# Side-chain substitutions in a nanobody against transketolase

The target is transketolase from Enterobacterales.

Target sequence, possibly a single domain: MKAIALYRAAIVTLREGDDIALVATGSTVHEIVDAAQMLADAGIQAKVVSVPSLRPCDTAALLAALKPCKAVITVEEHNVNGGVGSLVAEVLAEAGVGIPLKRLGDPGW

Starting nanobody, numbered sequentially along the chain: QLQLVESGGGLVQAGGSMRLSCAASRNVIWDIWGWHRQAPGKQRELVAKIDLSGTYYADSVKGRFTISRDNTKNTVYLQMNSLKVEDTAVYYCAAEPYDVPDIYWGQGTQVTVSS

Modelled complex:
Amino acid sequence: MKAIALYRAAIVTLREGDDIALVATGSTVHEIVDAAQMLADAGIQAKVVSVPSLRPCDTAALLAALKPCKAVITVEEHNVNGGVGSLVAEVLAEAGVGIPLKRLGDPGW
Amino acid sequence: QLQLVESGGGLVQAGGSMRLSCAASRNVIWDIWGWHRQAPGKQRELVAKIDLSGTYYADSVKGRFTISRDNTKNTVYLQMNSLKVEDTAVYYCAAEPYDVPDIYWGQGTQVTVSS
Repeated sequence: MKAIALYRAAIVTLREGDDIALVATGSTVHEIVDAAQMLADAGIQAKVVSVPSLRPCDTAALLAALKPCKAVITVEEHNVNGGVGSLVAEVLAEAGVGIPLKRLGDPGW
Repeated sequence: QLQLVESGGGLVQAGGSMRLSCAASRNVIWDIWGWHRQAPGKQRELVAKIDLSGTYYADSVKGRFTISRDNTKNTVYLQMNSLKVEDTAVYYCAAEPYDVPDIYWGQGTQVTVSS
């Protein structure tokens, strides 16, 4: 039971890169995989991180994955509040890590 | 500093087409880009947006307007087809860089649709 919960909490790094981190959960992961290839074609090395579960989440592993990058972009299908963008914002803020975060998924602009 | 320069506005008859261009002073492939417009006496409204997750269009322009970008030229376009008199407005290019919580605006270009 505990080992299964830790496995569900694990984050998945699908692509290494140190320019920018792209983070998504669930069905939007394919969008950041596609975006990473577009960025690579432009000479930008994006780290691609999938977060399969927001609760639980191995937030120490998430921080470790994001901290080396110069910025983080999260992508969600719905309102950005309470989703993967909020989790990333909390993790970075609680650790005092001041890299930029941009949360995509809300048409409000 | 990011600078945005719009071009392509002017006078067009209803039913016509026009393409607006917005040239950026640096490469911003991962930034949020868009077009807003402001008609006389109205609030500025989002017309179209493009970012890494895709495109968005206001309901009033869906099927008629297309936003696109050419990353080799650092330029974003708004193709406007089947123009209506109610599309008359000043059109502003806008960009929000990934690393700055601020929106940069172009100077605006007038689009006038006559009947």

All structures and binding effects below are computed predictions, and experiments could give different answers.

## Trial 1: p.Ile32Leu

The starting nanobody is the first template, meaning the best design so far. Its Ile32, in CDR1, rests against target Lys102, Leu104 and Trp109. Substituting leucine is predicted to weaken binding greatly.

The variant cannot be placed reliably on the target. Since the two side chains are equal in size, the position of the branch may be what matters. Ile32 stays.

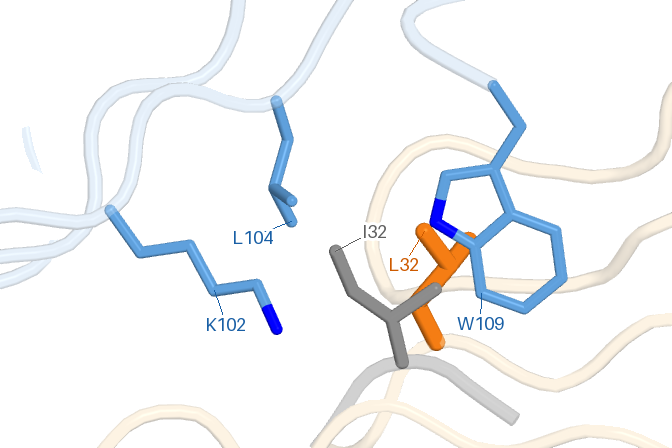
Close-up of p.Ile32Leu, with the old side chain gray, the new one orange, and target Lys102, Leu104 and Trp109 blue. Each close-up shows one of several predicted models, with close polar atoms joined by dashes; the description keeps to bonds found in a majority of the models.

## Trial 2: p.Leu52Met

Leu52 in the binder's CDR2 contacts Ala35 on a target helix. With methionine here, predicted binding is far weaker, and the template is unchanged.

No dependable bound arrangement emerges. Methionine is also hydrophobic, but its longer, more flexible chain may fit less snugly than branched leucine.

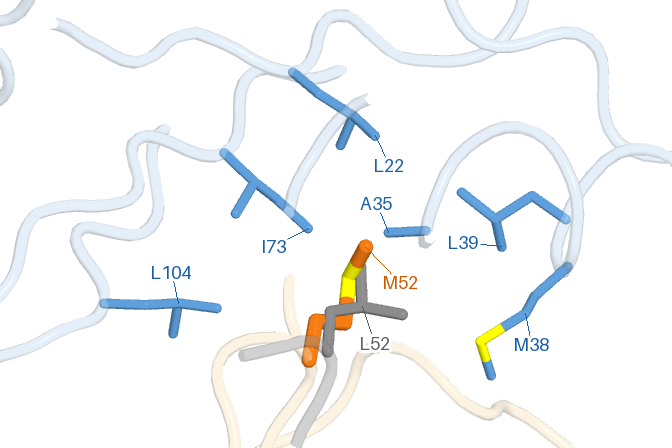
The p.Leu52Met site among target Leu22, Ala35, Met38, Leu39, Ile73 and Leu104.

## Trial 3: p.Ser53Val

Ser53 in CDR2 only grazes target Glu31, Val75 and Leu104. Valine is predicted to strengthen binding, and this variant becomes the template.

Val53 packs against target Glu31 and Val75. Binder Leu52 also reaches target Leu22, and binder Lys49 gains a hydrogen bond to the backbone of target Pro107. Valine's methyl groups probably fill space that the small, polar serine leaves open.

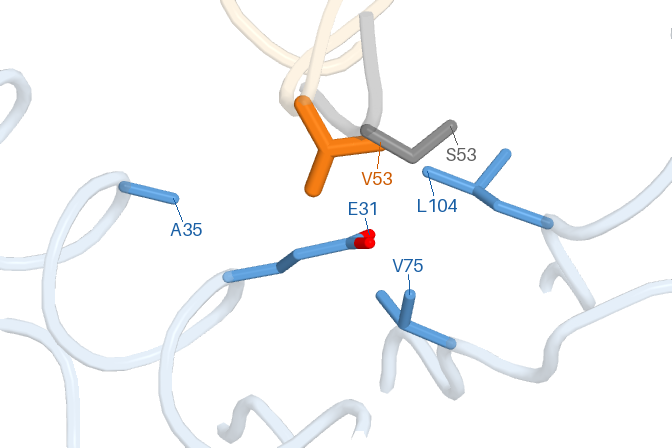
The p.Ser53Val site beside target Glu31, Ala35, Val75 and Leu104.

## Trial 4: p.Trp33Val

Despite its size, Trp33 in CDR1 makes only marginal contact with target Trp109. Replacing it with valine strengthens modelled binding, so the substitution is carried forward.

Val33 is similarly peripheral. The hydrogen bond from binder Lys49 moves from the backbone of target Pro107 to that of Gly108, while binder Tyr98 leaves target Pro100 and meets Ile20. The benefit may be indirect, with a smaller residue letting nearby loops settle differently.

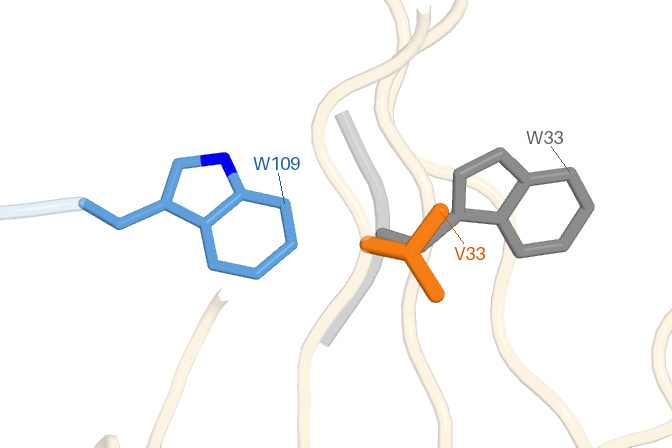
Close-up of p.Trp33Val with target Trp109.

## Trial 5: p.Pro97Ala

Pro97 in CDR3 scarcely reaches target Lys102. Alanine is predicted to weaken binding sharply, and proline is retained.

Ala97 has the same faint contact, but binder Tyr98 loses target Ile20, and binder Val100 loses its backbone hydrogen bond to target Lys102. Proline's ring restricts the backbone and plausibly holds CDR3 in a shape that supports those interactions.

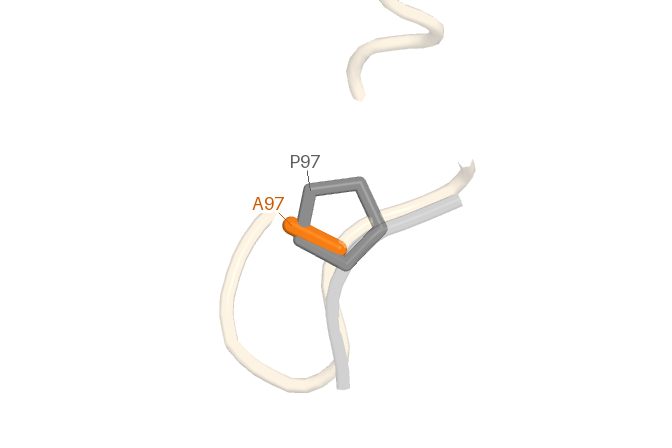
Close-up of p.Pro97Ala, with no target residue near enough to draw.

## Trial 6: p.Ile32Leu

This substitution returns on a template that now carries Val33 and Val53. Binder Ile32 still lies against target Lys102, Leu104 and Trp109. Once again, leucine greatly weakens predicted binding and is dropped.

The binding position is again uncertain. The same outcome in both backgrounds suggests a local preference for isoleucine's shape.

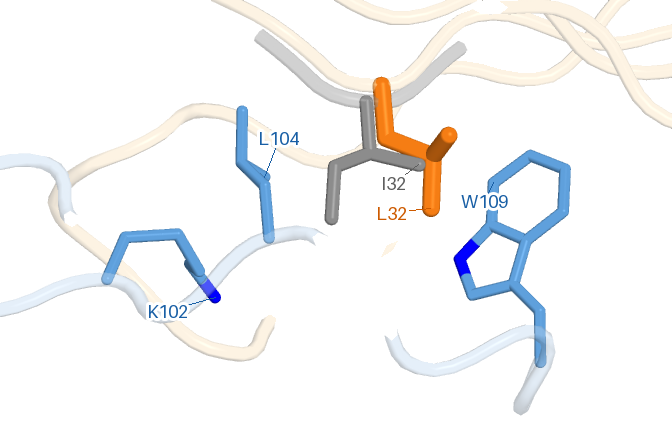
The p.Ile32Leu site with target Lys102, Leu104 and Trp109.

## Trial 7: p.Ile32Asn

Asparagine puts a polar amide where binder Ile32 meets target Lys102, Leu104 and Trp109. Binding is expected to weaken severely, so the template keeps isoleucine.

There is no trustworthy complex to inspect. Taken with the leucine trials, the result suggests that this site needs both a nonpolar surface and branching close to the backbone.

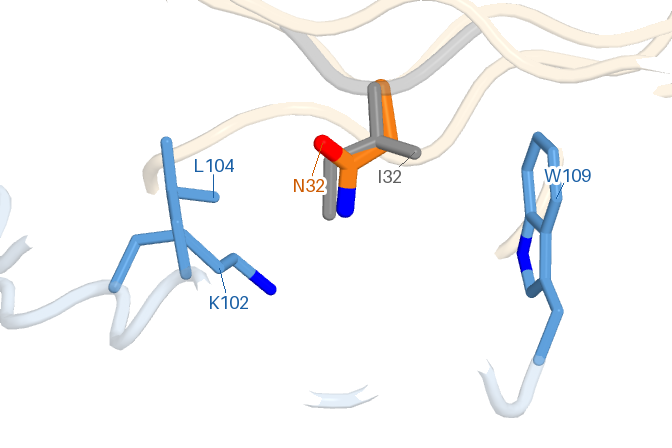
Close-up of p.Ile32Asn with target Lys102, Leu104 and Trp109.

## Trial 8: p.Trp30Leu

Trp30 in CDR1 covers a hydrophobic patch formed by target Ile20, Leu39 and Ile44. The smaller leucine is predicted to strengthen binding and joins the template.

Leu30 touches the same residues. With the partners unchanged, a likely explanation is that a compact aliphatic side chain nests among them more comfortably than a broad, rigid indole ring.

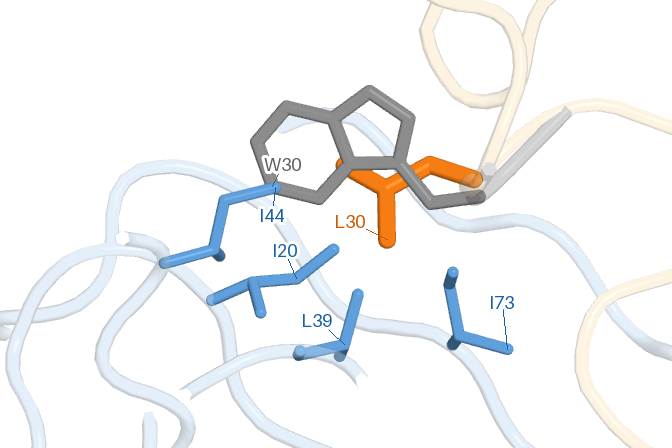
The p.Trp30Leu site among target Ile20, Leu39, Ile44 and Ile73.

## Trial 9: p.Val100Ser

Val100 in CDR3 forms a backbone hydrogen bond to target Lys102. Computed binding strengthens with serine, which enters the template.

Ser100 keeps that bond, and the contacts do not explain the gain. A small polar side chain may simply suit a position with no evident packing role.

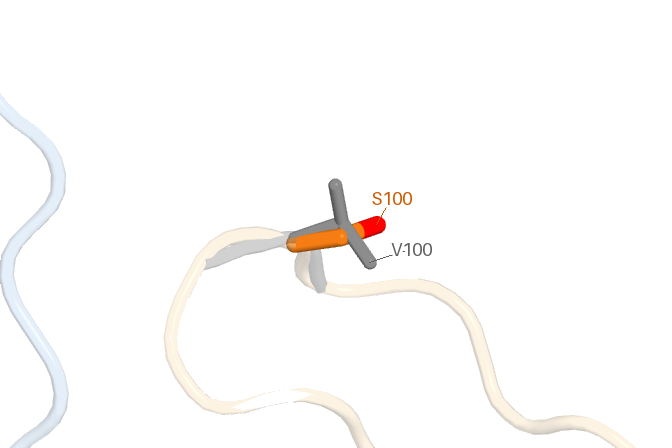
Close-up of p.Val100Ser, with no target residue within drawing distance.

## Trial 10: p.Leu52Asp

In the current template, Leu52 sits against target Leu22, Ala35 and Leu39. Aspartate is predicted to weaken binding by a wide margin and is not adopted.

The variant has no convincing docked position. Burying a carboxylate on this nonpolar patch would probably cost hydration with little in return. Together with the methionine result, this points to a need for both leucine's hydrophobicity and its shape.

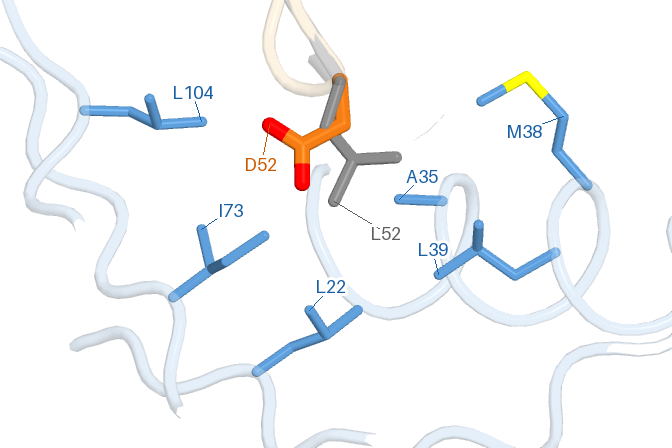
The p.Leu52Asp variant overlaid on the template's pose, with target Leu22, Ala35, Met38, Leu39, Ile73 and Leu104.

## Trial 11: p.Asp51Ile

Asp51 in CDR2 lies against Leu104 on a target strand. Introducing isoleucine weakens predicted binding, so aspartate remains.

Ile51 still contacts target Leu104, leaving no obvious cause at the interface. A hydrophobic neighbour does not always call for a hydrophobic partner, and aspartate may help CDR2 keep its conformation.

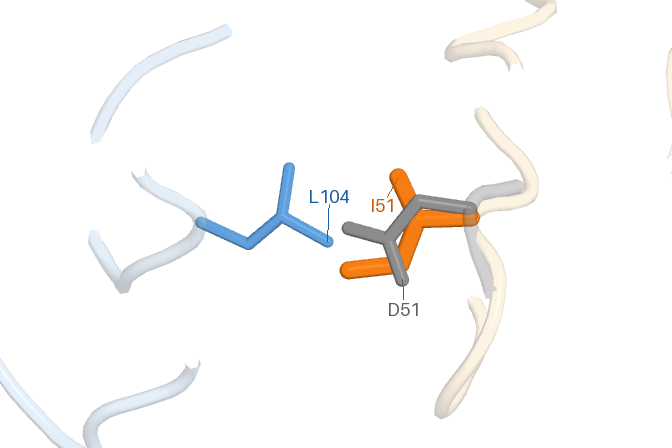
Close-up of p.Asp51Ile with target Leu104.

## Trial 12: p.Pro97Tyr

A large aromatic side chain replaces binder Pro97, which only brushes target Lys102. The change is predicted to weaken binding, and the template stands.

Tyr97 makes a backbone hydrogen bond to target Lys102, but binder Ala94 loses contact with target Trp109. As with alanine, removing proline's constraint seems to disturb other parts of CDR3.

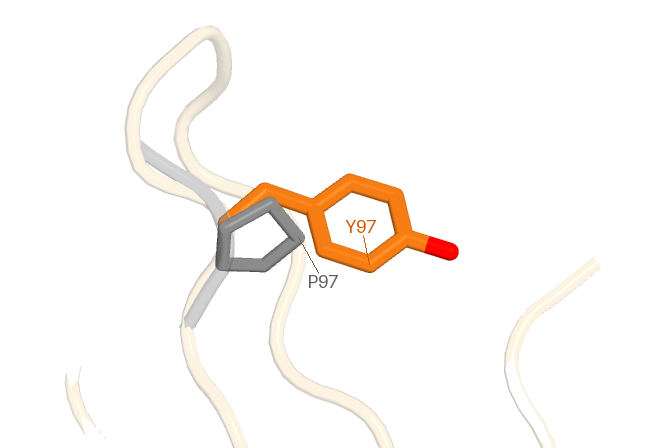
Close-up of p.Pro97Tyr, with no target residue close enough to appear.

## Trial 13: p.Asp51Met

Methionine offers a flexible, nonpolar alternative where binder Asp51 meets target Leu104. Modelled binding weakens, and the substitution is set aside.

Met51 preserves the contact. Since branched and unbranched hydrophobic residues both fall short, aspartate's short length or its charge probably contributes something that packing alone does not reveal.

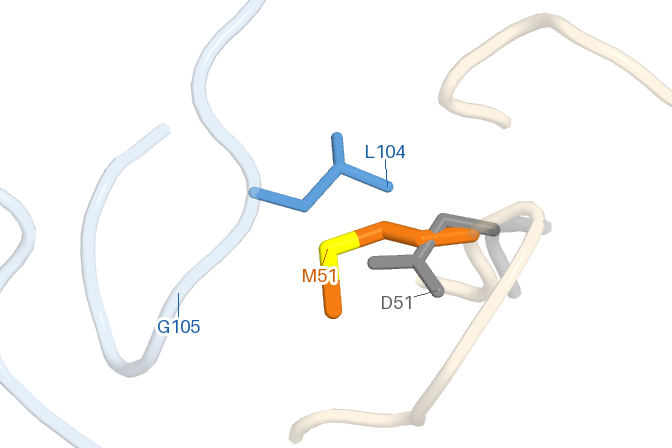
The p.Asp51Met site beside target Leu104 and Gly105.

## Trial 14: p.Ile29Asp

Ile29 in CDR1 leans on Met38 and Leu39 of a target helix. Aspartate is expected to weaken binding greatly, so isoleucine is kept.

Asp29 gives up that packing and only skims target Ala42. A short, charged side chain presumably favors water over this oily face of the helix.

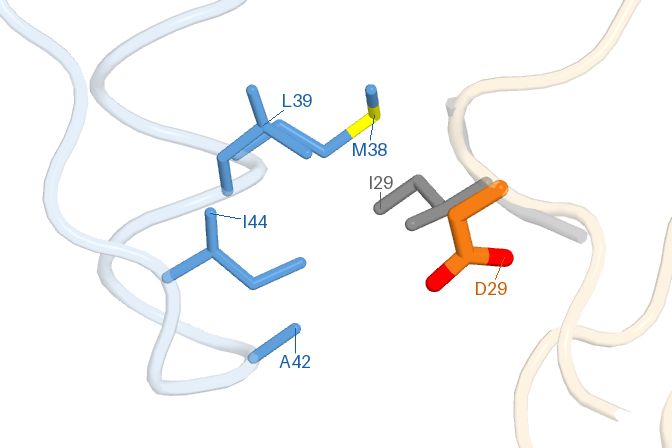
Close-up of p.Ile29Asp with target Met38, Leu39, Ala42 and Ile44.

## Trial 15: p.Tyr98Val

Tyr98 in CDR3 contacts target Ile20 and Ala71. Valine leaves predicted binding essentially unchanged, and the template retains tyrosine.

Val98 packs against target Ile73 instead, while binder Pro97 gains a backbone hydrogen bond to target Lys102. The new interactions appear to offset the old ones, suggesting that an aromatic ring is optional here.

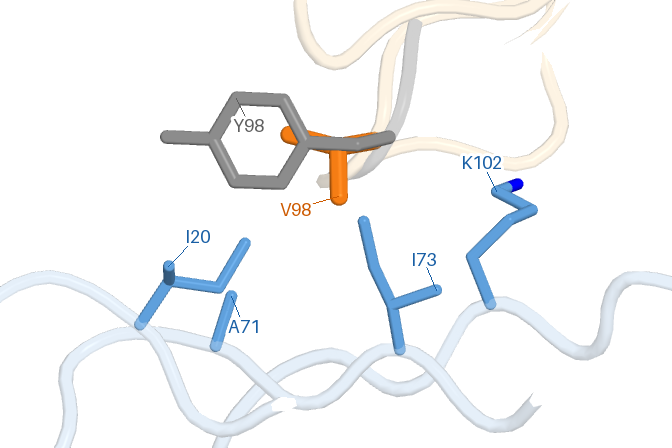
The p.Tyr98Val site among target Ile20, Ala71, Ile73 and Lys102.

## Trial 16: p.Gly34Arg

Gly34 in CDR1 has only a glancing contact with target Trp109. With arginine, binding is predicted to stay about the same, and glycine remains in the template.

Arg34 hardly engages target Trp109 either. Binder Ile32 and Ala94 stop packing against that residue, and binder Glu96 loses its hydrogen bond to it. A new backbone hydrogen bond from binder Pro97 to target Lys102 may partly compensate, though the contacts do not fully explain the even result.

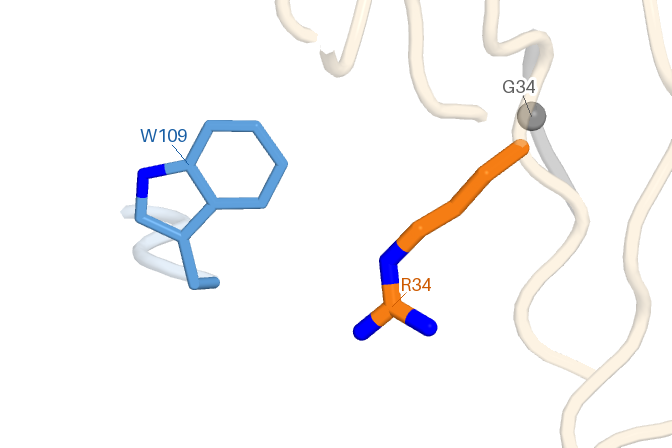
Close-up of p.Gly34Arg with target Trp109.

## Trial 17: p.Leu30Phe

Phenylalanine brings an aromatic ring back to where binder Leu30 meets target Ile20, Leu39 and Ile44. It is predicted to weaken binding sharply, and leucine stays.

Phe30 keeps those partners and adds target Ile73. Binder Pro97 gains a backbone hydrogen bond to target Lys102, but binder Tyr98 loses target Ile20. The ring may crowd the shared patch, so added contacts need not mean a better fit.

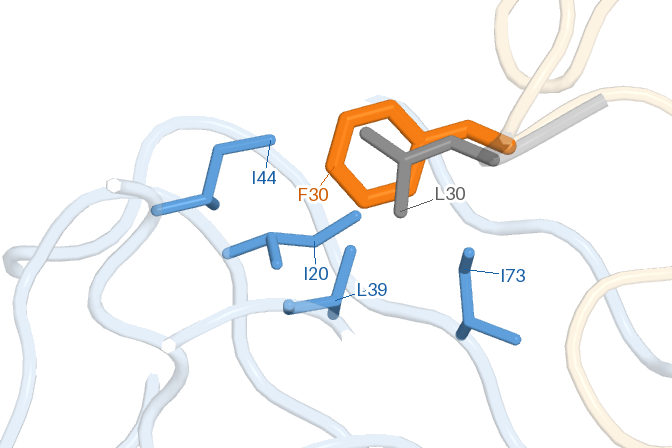
The p.Leu30Phe site among target Ile20, Leu39, Ile44 and Ile73.

## Trial 18: p.Leu30Gly

Glycine removes the side chain with which binder Leu30 reaches target Ile20, Leu39 and Ile44. Computed binding weakens, leaving the template as it is.

Gly30 makes only faint contact with target Ile73, against which binder Tyr98 now packs. The hydrophobic patch is probably underfilled. Leucine seems to strike a balance between this gap and the bulk of the aromatic residues.

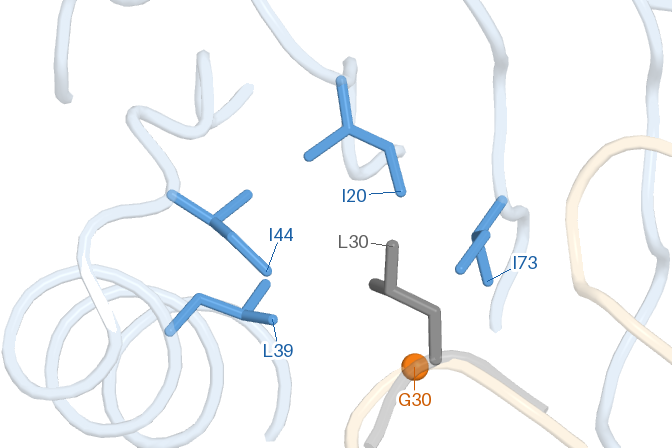
Close-up of p.Leu30Gly with target Ile20, Leu39, Ile44 and Ile73.

## The final design and what the target favors

The best design is p.Trp30Leu + p.Trp33Val + p.Ser53Val + p.Val100Ser. Together, these substitutions are predicted to strengthen binding greatly over the start, and the interface is modelled with confidence.

Final sequence: QLQLVESGGGLVQAGGSMRLSCAASRNVILDIVGWHRQAPGKQRELVAKIDLVGTYYADSVKGRFTISRDNTKNTVYLQMNSLKVEDTAVYYCAAEPYDSPDIYWGQGTQVTVSS

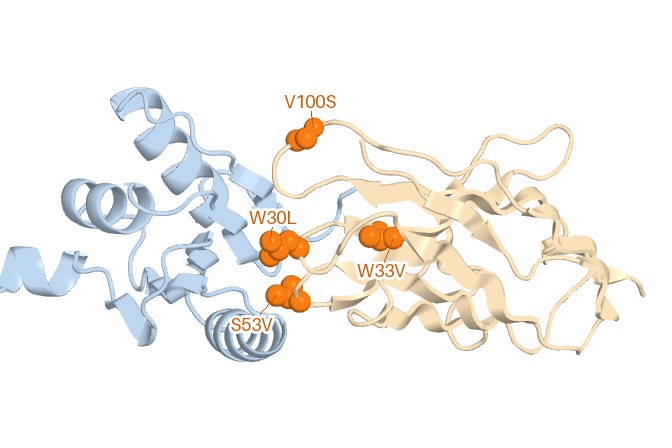
The whole final complex, with the target pale blue, the binder pale orange and the side chains that differ from the start as orange spheres.

The predictions favor branched aliphatic side chains across the target's hydrophobic surface. In CDR1, Ile29 covers target Met38 and Leu39, Leu30 fits target Ile20, Leu39 and Ile44, and Ile32 meets target Leu104 and Trp109. In CDR2, Leu52 rests on target Leu22, Ala35 and Leu39, and Val53 on target Glu31 and Val75.

Target Trp109 is also surrounded by binder His36, Leu46, Lys49, Ala94 and Glu96, none of which is varied here. Binder Glu96 forms a hydrogen bond with it and a salt bridge with target Lys102, while binder Lys49 bonds to the backbone of target Gly108.

In supporting positions on the binder, the predictions prefer aspartate at 51, proline at 97, valine over tryptophan at 33 and serine over valine at 100. They tolerate Arg34 and Val98. They disfavor aspartate at 29 or 52, aromatic rings or glycine at 30, asparagine at 32 and hydrophobic replacements at 51. At 32 and 52, even conservative substitutions are predicted to be costly, so side-chain shape deserves as much care as hydrophobicity.